Side-chain changes in a minibinder against a deazaflavin-dependent nitroreductase

The target, a deazaflavin-dependent nitroreductase from Actinomycetota: MKKLLAYKTPNWSLKLMNAAHRAILKISGGKLLRTYGAMKILELTTTGRKSGQQHTILLSSPVQVGEKWLVVASKGGDPKHPAWYLNLAANPQVTFNPPGEPPVKALASTVTSPEERAELWPKVVKAFWQYAFYQYRTERQIPLVWLEPVKG

The starting binder, 92 residues long: MEYDDEELFEEMLKTAKHPEFNKFLKQFLGFQAKANDKVADFIEKNGSPNLKSNKEFLKLLEKPEKELDKFAKDLKKLYKKYLKIIKEEEKQ

Predicted complex (target, then binder):
């Protein structure tokens, strides 16, 4: 049995690559990185499910359709869901914005249709093949979450 | 993907301005494009979540994962080299 792709705690090399990825996206304004498809960066603010306090995290979005932005709760293939996903599952009223833009109120909804997921997943991987690697490393199905702006 | 180390990001922005980074970036982006296409095409043809026992899929992931490790090592070397240069510039 091959254990080469099994999940490991994120290491310094992964942190460095993520920082480099973010720096590349910042420098290019997203335009020079055709290799990532429609990959964009956003700030997501969720309500802590126990604390009730607002928490902001910086994420990438591999797919946008109309005003909706897709985010991926991969956490590098961690067996546990990221805290921001658990927060929005408990309270789907969130805000998000591209960095430097005003926050927009949005409703978070997890993709539950197997048909919709089957259509989205190849597009997600086309933007960043490492998502397929992360999914291989974990037993949980990595959630795909739509962020849909709502009127104010 | 989540971005969670602000200090490292700021340091990387500084190192990314140095010319040797352009060659690294070109090679890395070319590698990413090929891997993105190959893996996504395979999933599109074969379906997504039942690939964990698929030997072809495992091979498809193994090679780019190993290549990514090489890029991470090369990036670390560039980062260390230019971190020294950045520190000397900040002493001025």
């Amino acid at each position: 049995m091959k254990k080469l792709l099994a999940y490991k705690t994120p290491n310094w090399s992964l942190k460095l690559m993520n920082a480099a990825h973010r720096a590349i996206l910042k420098i290019s304004g997203g335009k020079l990185l055709r290799t990532y498809g429609a990959m964009k960066i956003l700030e997501l603010t969720t309500t802590g499910r126990k604390s009730g306090q607002q928490h902001t995290i910086l994420l990438s979005s591999p797919v946008q359709v109309g005003e909706k932005w897709l985010v991926v709760a991969s956490k590098g293939g961690d067996p546990k869901h990221p805290a921001w996903y658990l927060n929005l599952a408990a309270n789907p009223q969130v805000t998000f914005n591209p960095p430097g833009e005003p926050p927009v109120k949005a409703l978070a909804s997890t993709v539950t249709s197997p048909e919709e997921r089957a259509e989205l997943w190849p597009k997600v991987v086309k933007a960043f093949w490492q998502y397929a690697f992360y999914q291989y490393r974990t037993e949980r199905q990595i959630p795909l979450v739509w962020l849909e702006p709502v009127k104010g | 993907m989540e971005y969670d180390d602000e200090e490292l990001f700021e340091e990387m922005l500084k190192t990314a301005k140095h010319p040797e980074f352009n060659k690294f970036l070109k090679q890395f982006l070319g590698f990413q494009a090929k891997a993105n296409d190959k893996v996504a095409d395979f999933i599109e043809k074969n379906g997504s979540p039942n690939l964990k026992s698929n030997k072809e899929f495992l091979k498809l992931l193994e090679k780019p994962e190993k290549e990514l490790d090489k890029f991470a090592k090369d990036l670390k070397k560039l980062y260390k080299k230019y971190l020294k240069i950045i520190k000397e510039e900040e002493k001025q």

The site was largely helical. The binder's first helix lay along target L16, A19 and A23, its second and third helices flanked target W129, and its N-terminal loop paired with the target strand at L58 to S60. All structures and binding outcomes here are computational estimates, and none was measured. Each variant was compared with the parent sequence, the best design up to that point.

1. F9N, K52E and L61M together were expected to hurt badly. The small, polar N9 barely reached target R22, where phenylalanine had packed against R22, A23 and K26. E52 lost the lysine's hydrogen bond to the target T138 backbone, M61 lost target Y136, and the binder shifted.

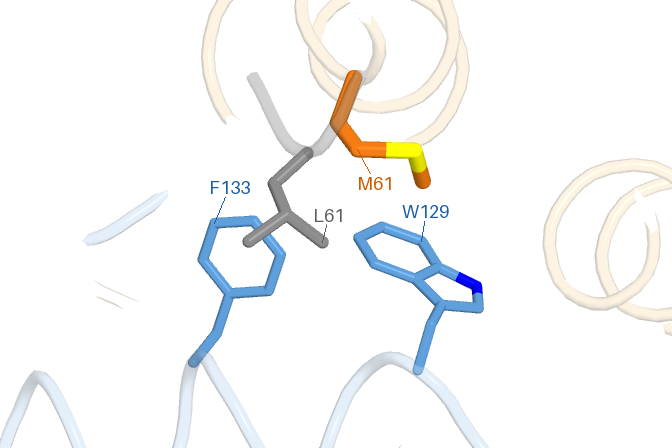
L61M beside target W129 and F133, with the old binder laid onto the new pose (old side chain gray, new orange, target residues blue). The close-ups each come from a single predicted structure, whose polar contacts are dashed; the description keeps to bonds found in a majority of the models.

2. N36E with L51R was also expected to hurt severely. Binder N36 had hydrogen-bonded to the backbone of target K126 and W129, while L51 only grazed the target. Glutamate lacks asparagine's hydrogen-bond donor, a possible cause, but no reliable pose emerged to show new contacts.

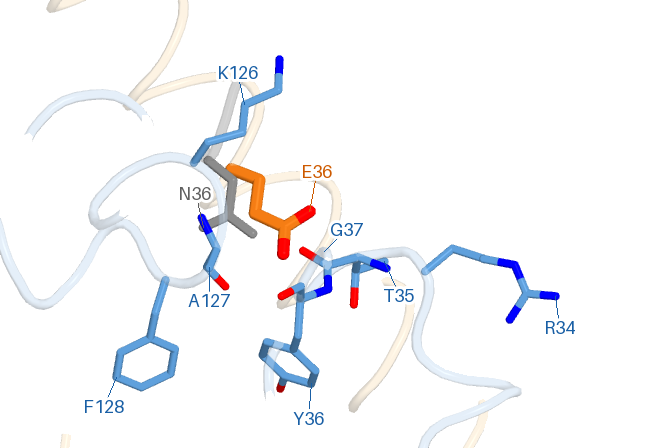
N36E near target K126, A127 and F128, with the variant laid onto the parent's pose.

3. Pairing F9W with A40P was expected to do great harm, and the binder could not be placed with confidence. Its A40 had sat against target V125 and K126. Proline may have disrupted the second helix, though the bulkier W9 could also have contributed.

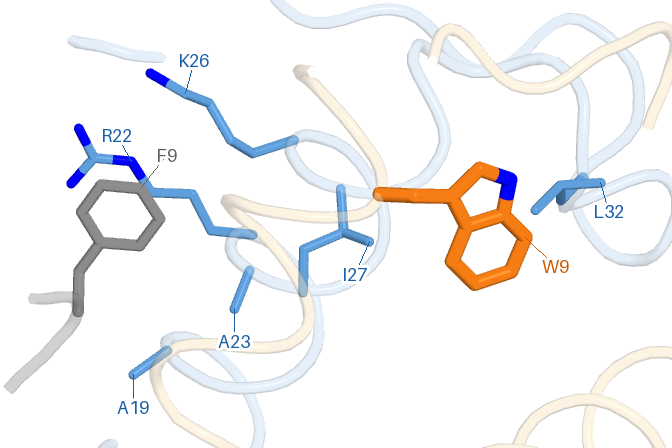
F9W near target R22, A23 and K26, with the variant laid onto the parent's pose.

4. E44Q and K52R were expected to make little difference. Q44 still rested on target P122. R52 kept the positive charge and the packing on target Y136, trading a hydrogen bond to the T138 backbone for one to Y136 and a salt bridge with E139. The parent sequence stayed.

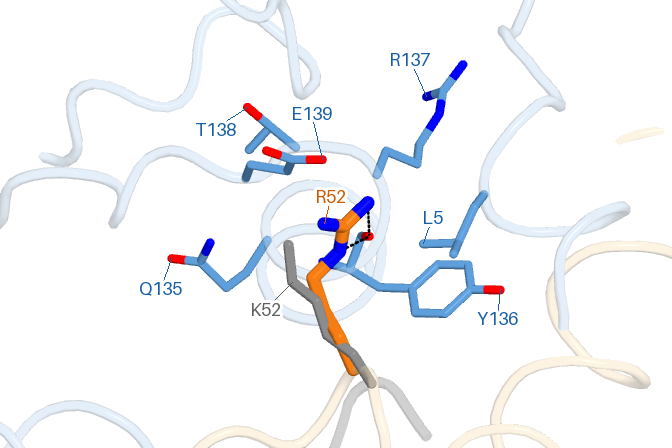
K52R with target Y136, T138 and E139.

5. The combination N36W, E44L and E62M was expected to hurt greatly. No dependable pose was found. Tryptophan probably fitted poorly where the compact N36 had bonded to the target backbone, but the changes at E44, beside target P122, and the peripheral E62 were not tested separately.

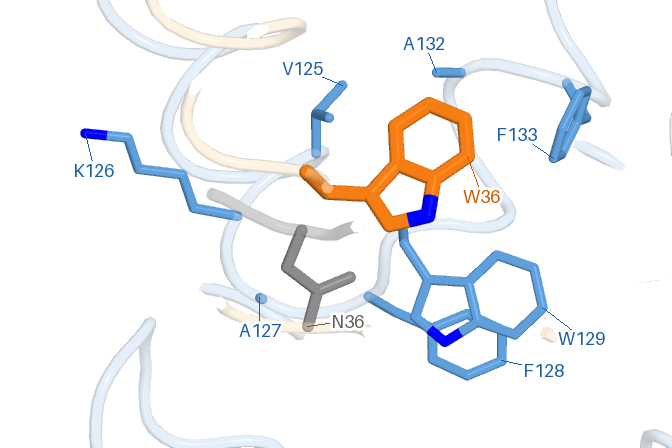
N36W near target K126, F128 and W129.

6. L13M, L61Y and L68F were expected to hurt. M13 kept leucine's contacts and F68 added target M17, but Y61 held only target F133, losing W129 and Y136. The binder shifted, and its M1 lost its hydrogen bonds to target S60.

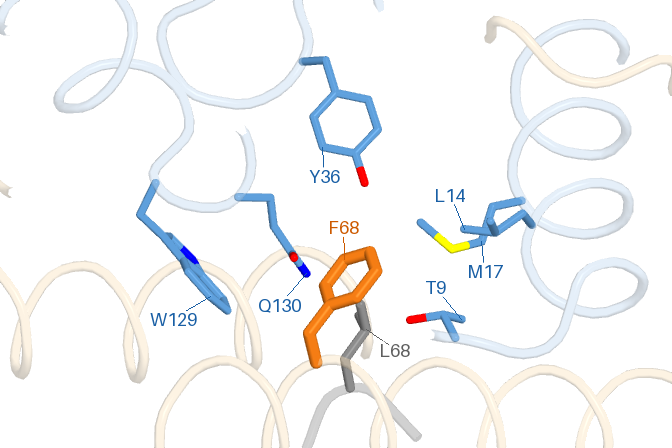
L68F with target M17, W129 and Q130.

7. L58K with D69L was expected to help, and both changes entered the parent sequence. K58 packed on target Y136 as leucine had, which lysine's long aliphatic stem allows. L69 brushed target P10 and S13, where aspartate had made no steady contact. Such small differences did not clearly explain the gain.

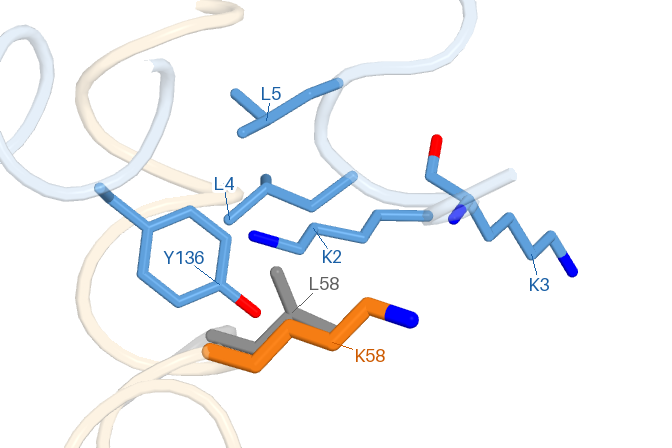
L58K with target L4, L5 and Y136.

8. L25V and I43V left predicted binding about level and were not kept. V25 still touched target I24, while V43 kept target W121 and exchanged V125 for P122. Both positions seemed to tolerate a smaller hydrophobic side chain.

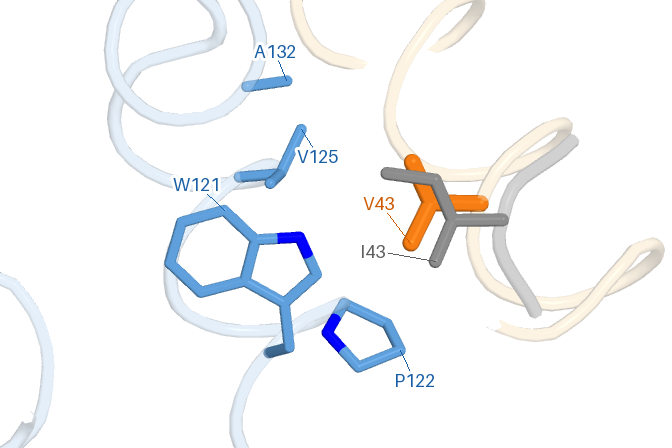
I43V with target W121, P122 and V125.

9. E2D, N36G and K58L were expected to hurt heavily. Glycine gave up N36's hydrogen bonds to the target backbone and can also destabilize a helix. D2 left target L59 for a salt bridge with K75, and L58 added target L4, but the binder moved and its M1 came away from target S60.

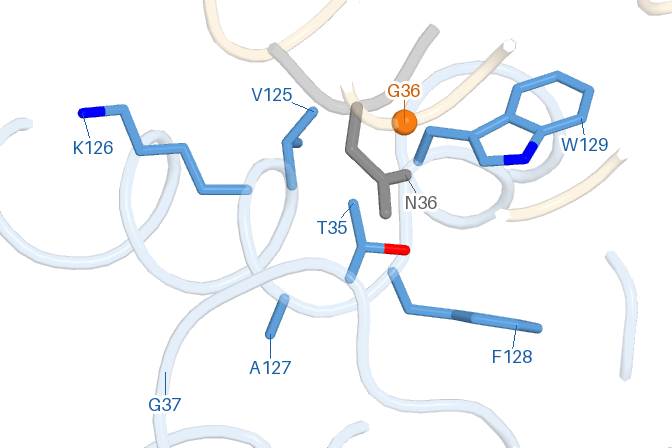
N36G near target K126, F128 and W129.

10. With L8Y, F57Y and K58L, the changes were expected to hurt. Y8 kept target K15 and L16 but lost W12 and A19, suggesting that leucine fitted this helical surface better. Positions 57 and 58 still packed on target Y136, while binder M1 and Y3 each lost some contact.

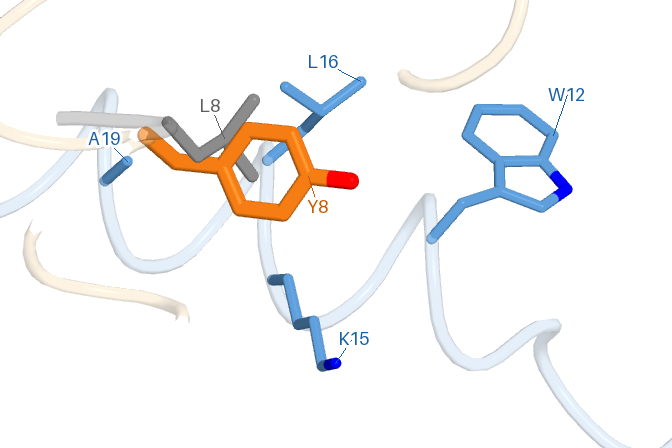
L8Y with target W12, K15, L16 and A19.

11. F9W and S48F were likewise expected to hurt. F48 gained packing on target W121, A132 and Q135, yet both W9 and the binder's nearby M12 lost target A23. The larger indole may have held the first helix off that small alanine.

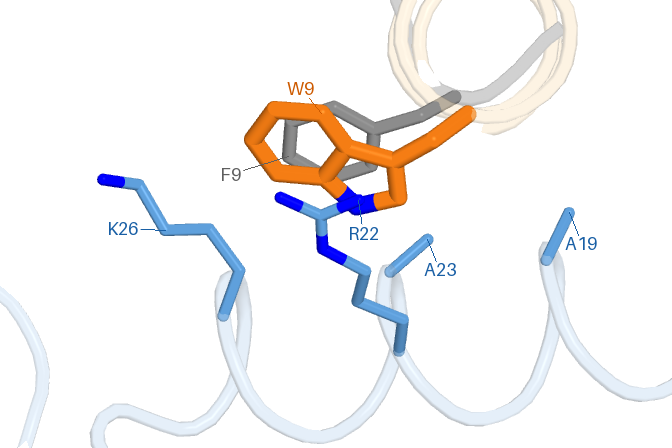
F9W with target A19, R22, A23 and K26.

12. E65Q, A72M and L75M were expected to help, and all were carried forward. Q65 kept packing on target Y7 and F133, added W129, and hydrogen-bonded to T9 and the Y7 backbone; unlike glutamate, its amide can donate as well as accept. Alanine 72 had touched only target M17, whereas the longer M72 also reached W12, S13 and L16. M75 kept target L16 and traded M17 for A20. Better filling and added hydrogen bonds plausibly shared the credit.

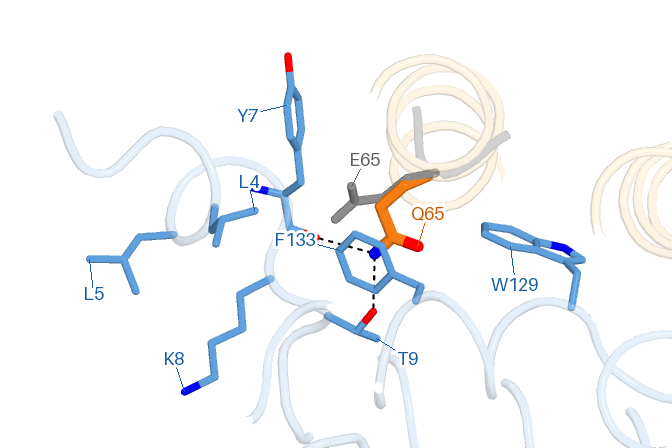
E65Q with target Y7, T9, W129 and F133.

13. Y3A, F28Q and L61R were expected to hurt a great deal. Binder Y3 had packed among target N18, R22, I41 and L58 to S60, hydrogen-bonding to H21 and the L58 backbone; alanine held none of this. Q28 lost target M17, R61 left target A132, F133 and Y136 for W129, and the pose changed.

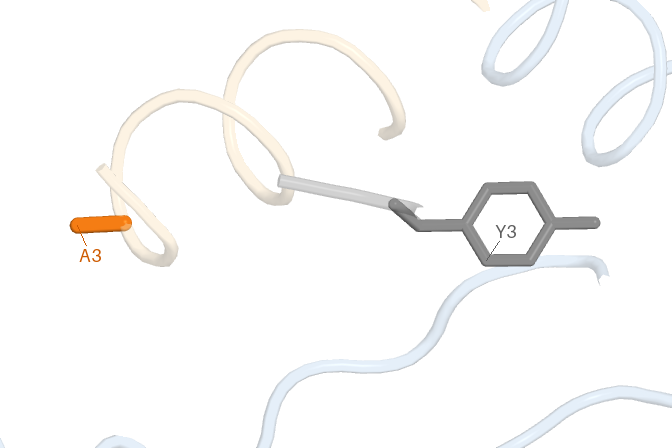
Y3A, with the old binder laid onto the new pose and no target residue near enough to draw.

14. Substantial harm was expected from K52M with M75R. M52 still packed on target Y136 but lost the hydrogen bond to T138 and the salt bridge lysine made with E139 in this parent. R75 left target L16 and A20 for M17, its charge probably ill suited to that hydrophobic patch.

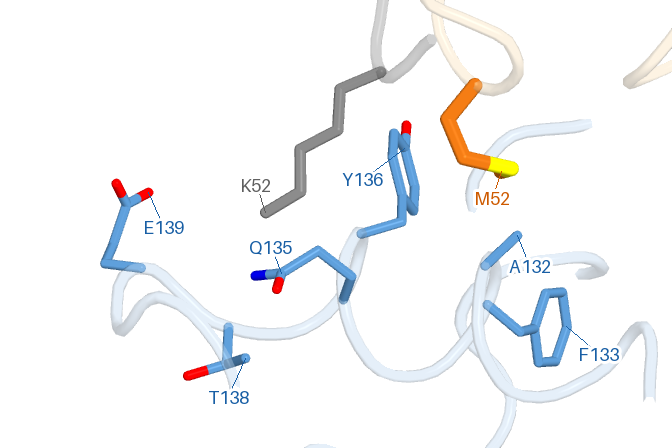
K52M near target Y136, T138 and E139.

15. M1I and K76L were expected neither to help nor to hurt, and were dropped. I1 reproduced methionine's packing and its hydrogen bonds to target S60 and Y131, which used the binder's backbone. L76 added target L16 to W12, while a few contacts lapsed elsewhere.

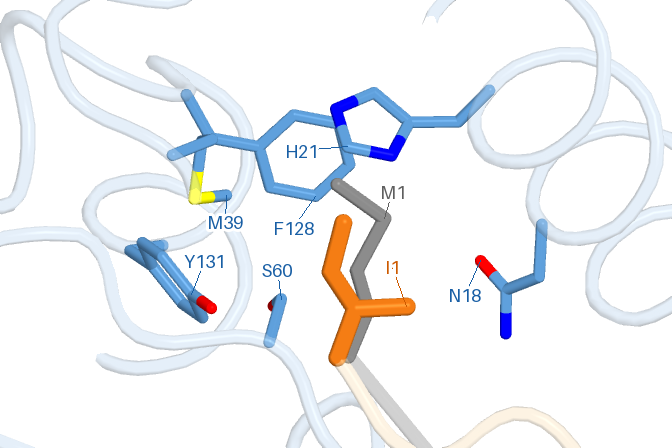
M1I with target H21, S60, F128 and Y131.

16. L68F with K80E was expected to leave binding much the same, so the parent sequence stood. F68 kept target M17 but lost W129 and Q130, and neither residue at position 80 steadily touched the target. This suggested that L68F was not the main problem in variant 6.

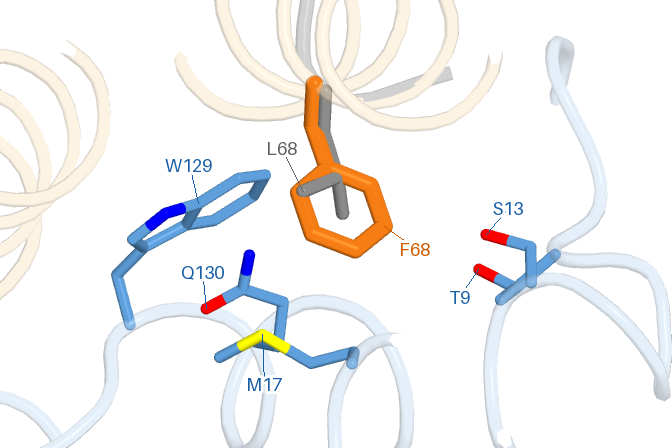
L68F with target M17, W129 and Q130.

The best design was variant 12, carrying L58K, E65Q, D69L, A72M and L75M. It had a confidently modelled interface and was predicted to bind far better than the start: MEYDDEELFEEMLKTAKHPEFNKFLKQFLGFQAKANDKVADFIEKNGSPNLKSNKEFKKLLEKPQKELLKFMKDMKKLYKKYLKIIKEEEKQ

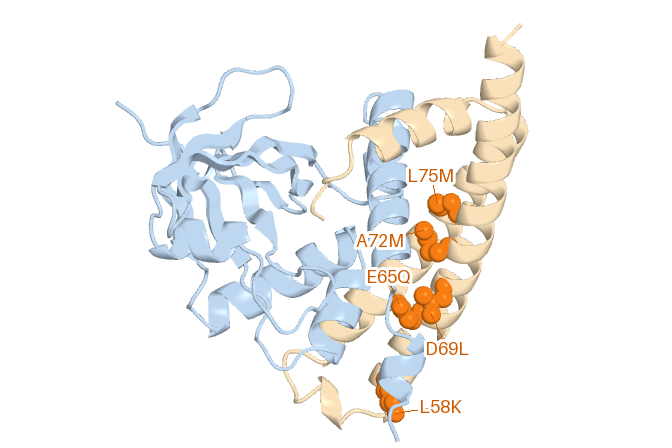
The final complex, with the target pale blue, the binder pale orange and side chains that differ from the start as orange spheres.

The predictions favored hydrophobic coverage of the target helix from W12 to A23, with leucine at binder position 8, phenylalanine at 9 and methionines at 12, 72 and 75. Around target W129 and F133, they favored amides at binder 36 and 65 and leucine at 61. They also favored binder Y3 against the target strand and a positive residue at 52 near target E139. Lysine at 58 and leucine at 69 helped as a pair, while positions 1, 25, 43, 44, 68 and 76 appeared tolerant of the changes tried.

Every variant that replaced Y3, F9, N36 or L61, or removed the positive charge at 52, fared worse in the predictions, as did those with proline at 40 or arginine at 75. These are the changes to avoid, although each came with others, so its individual cost remains an inference.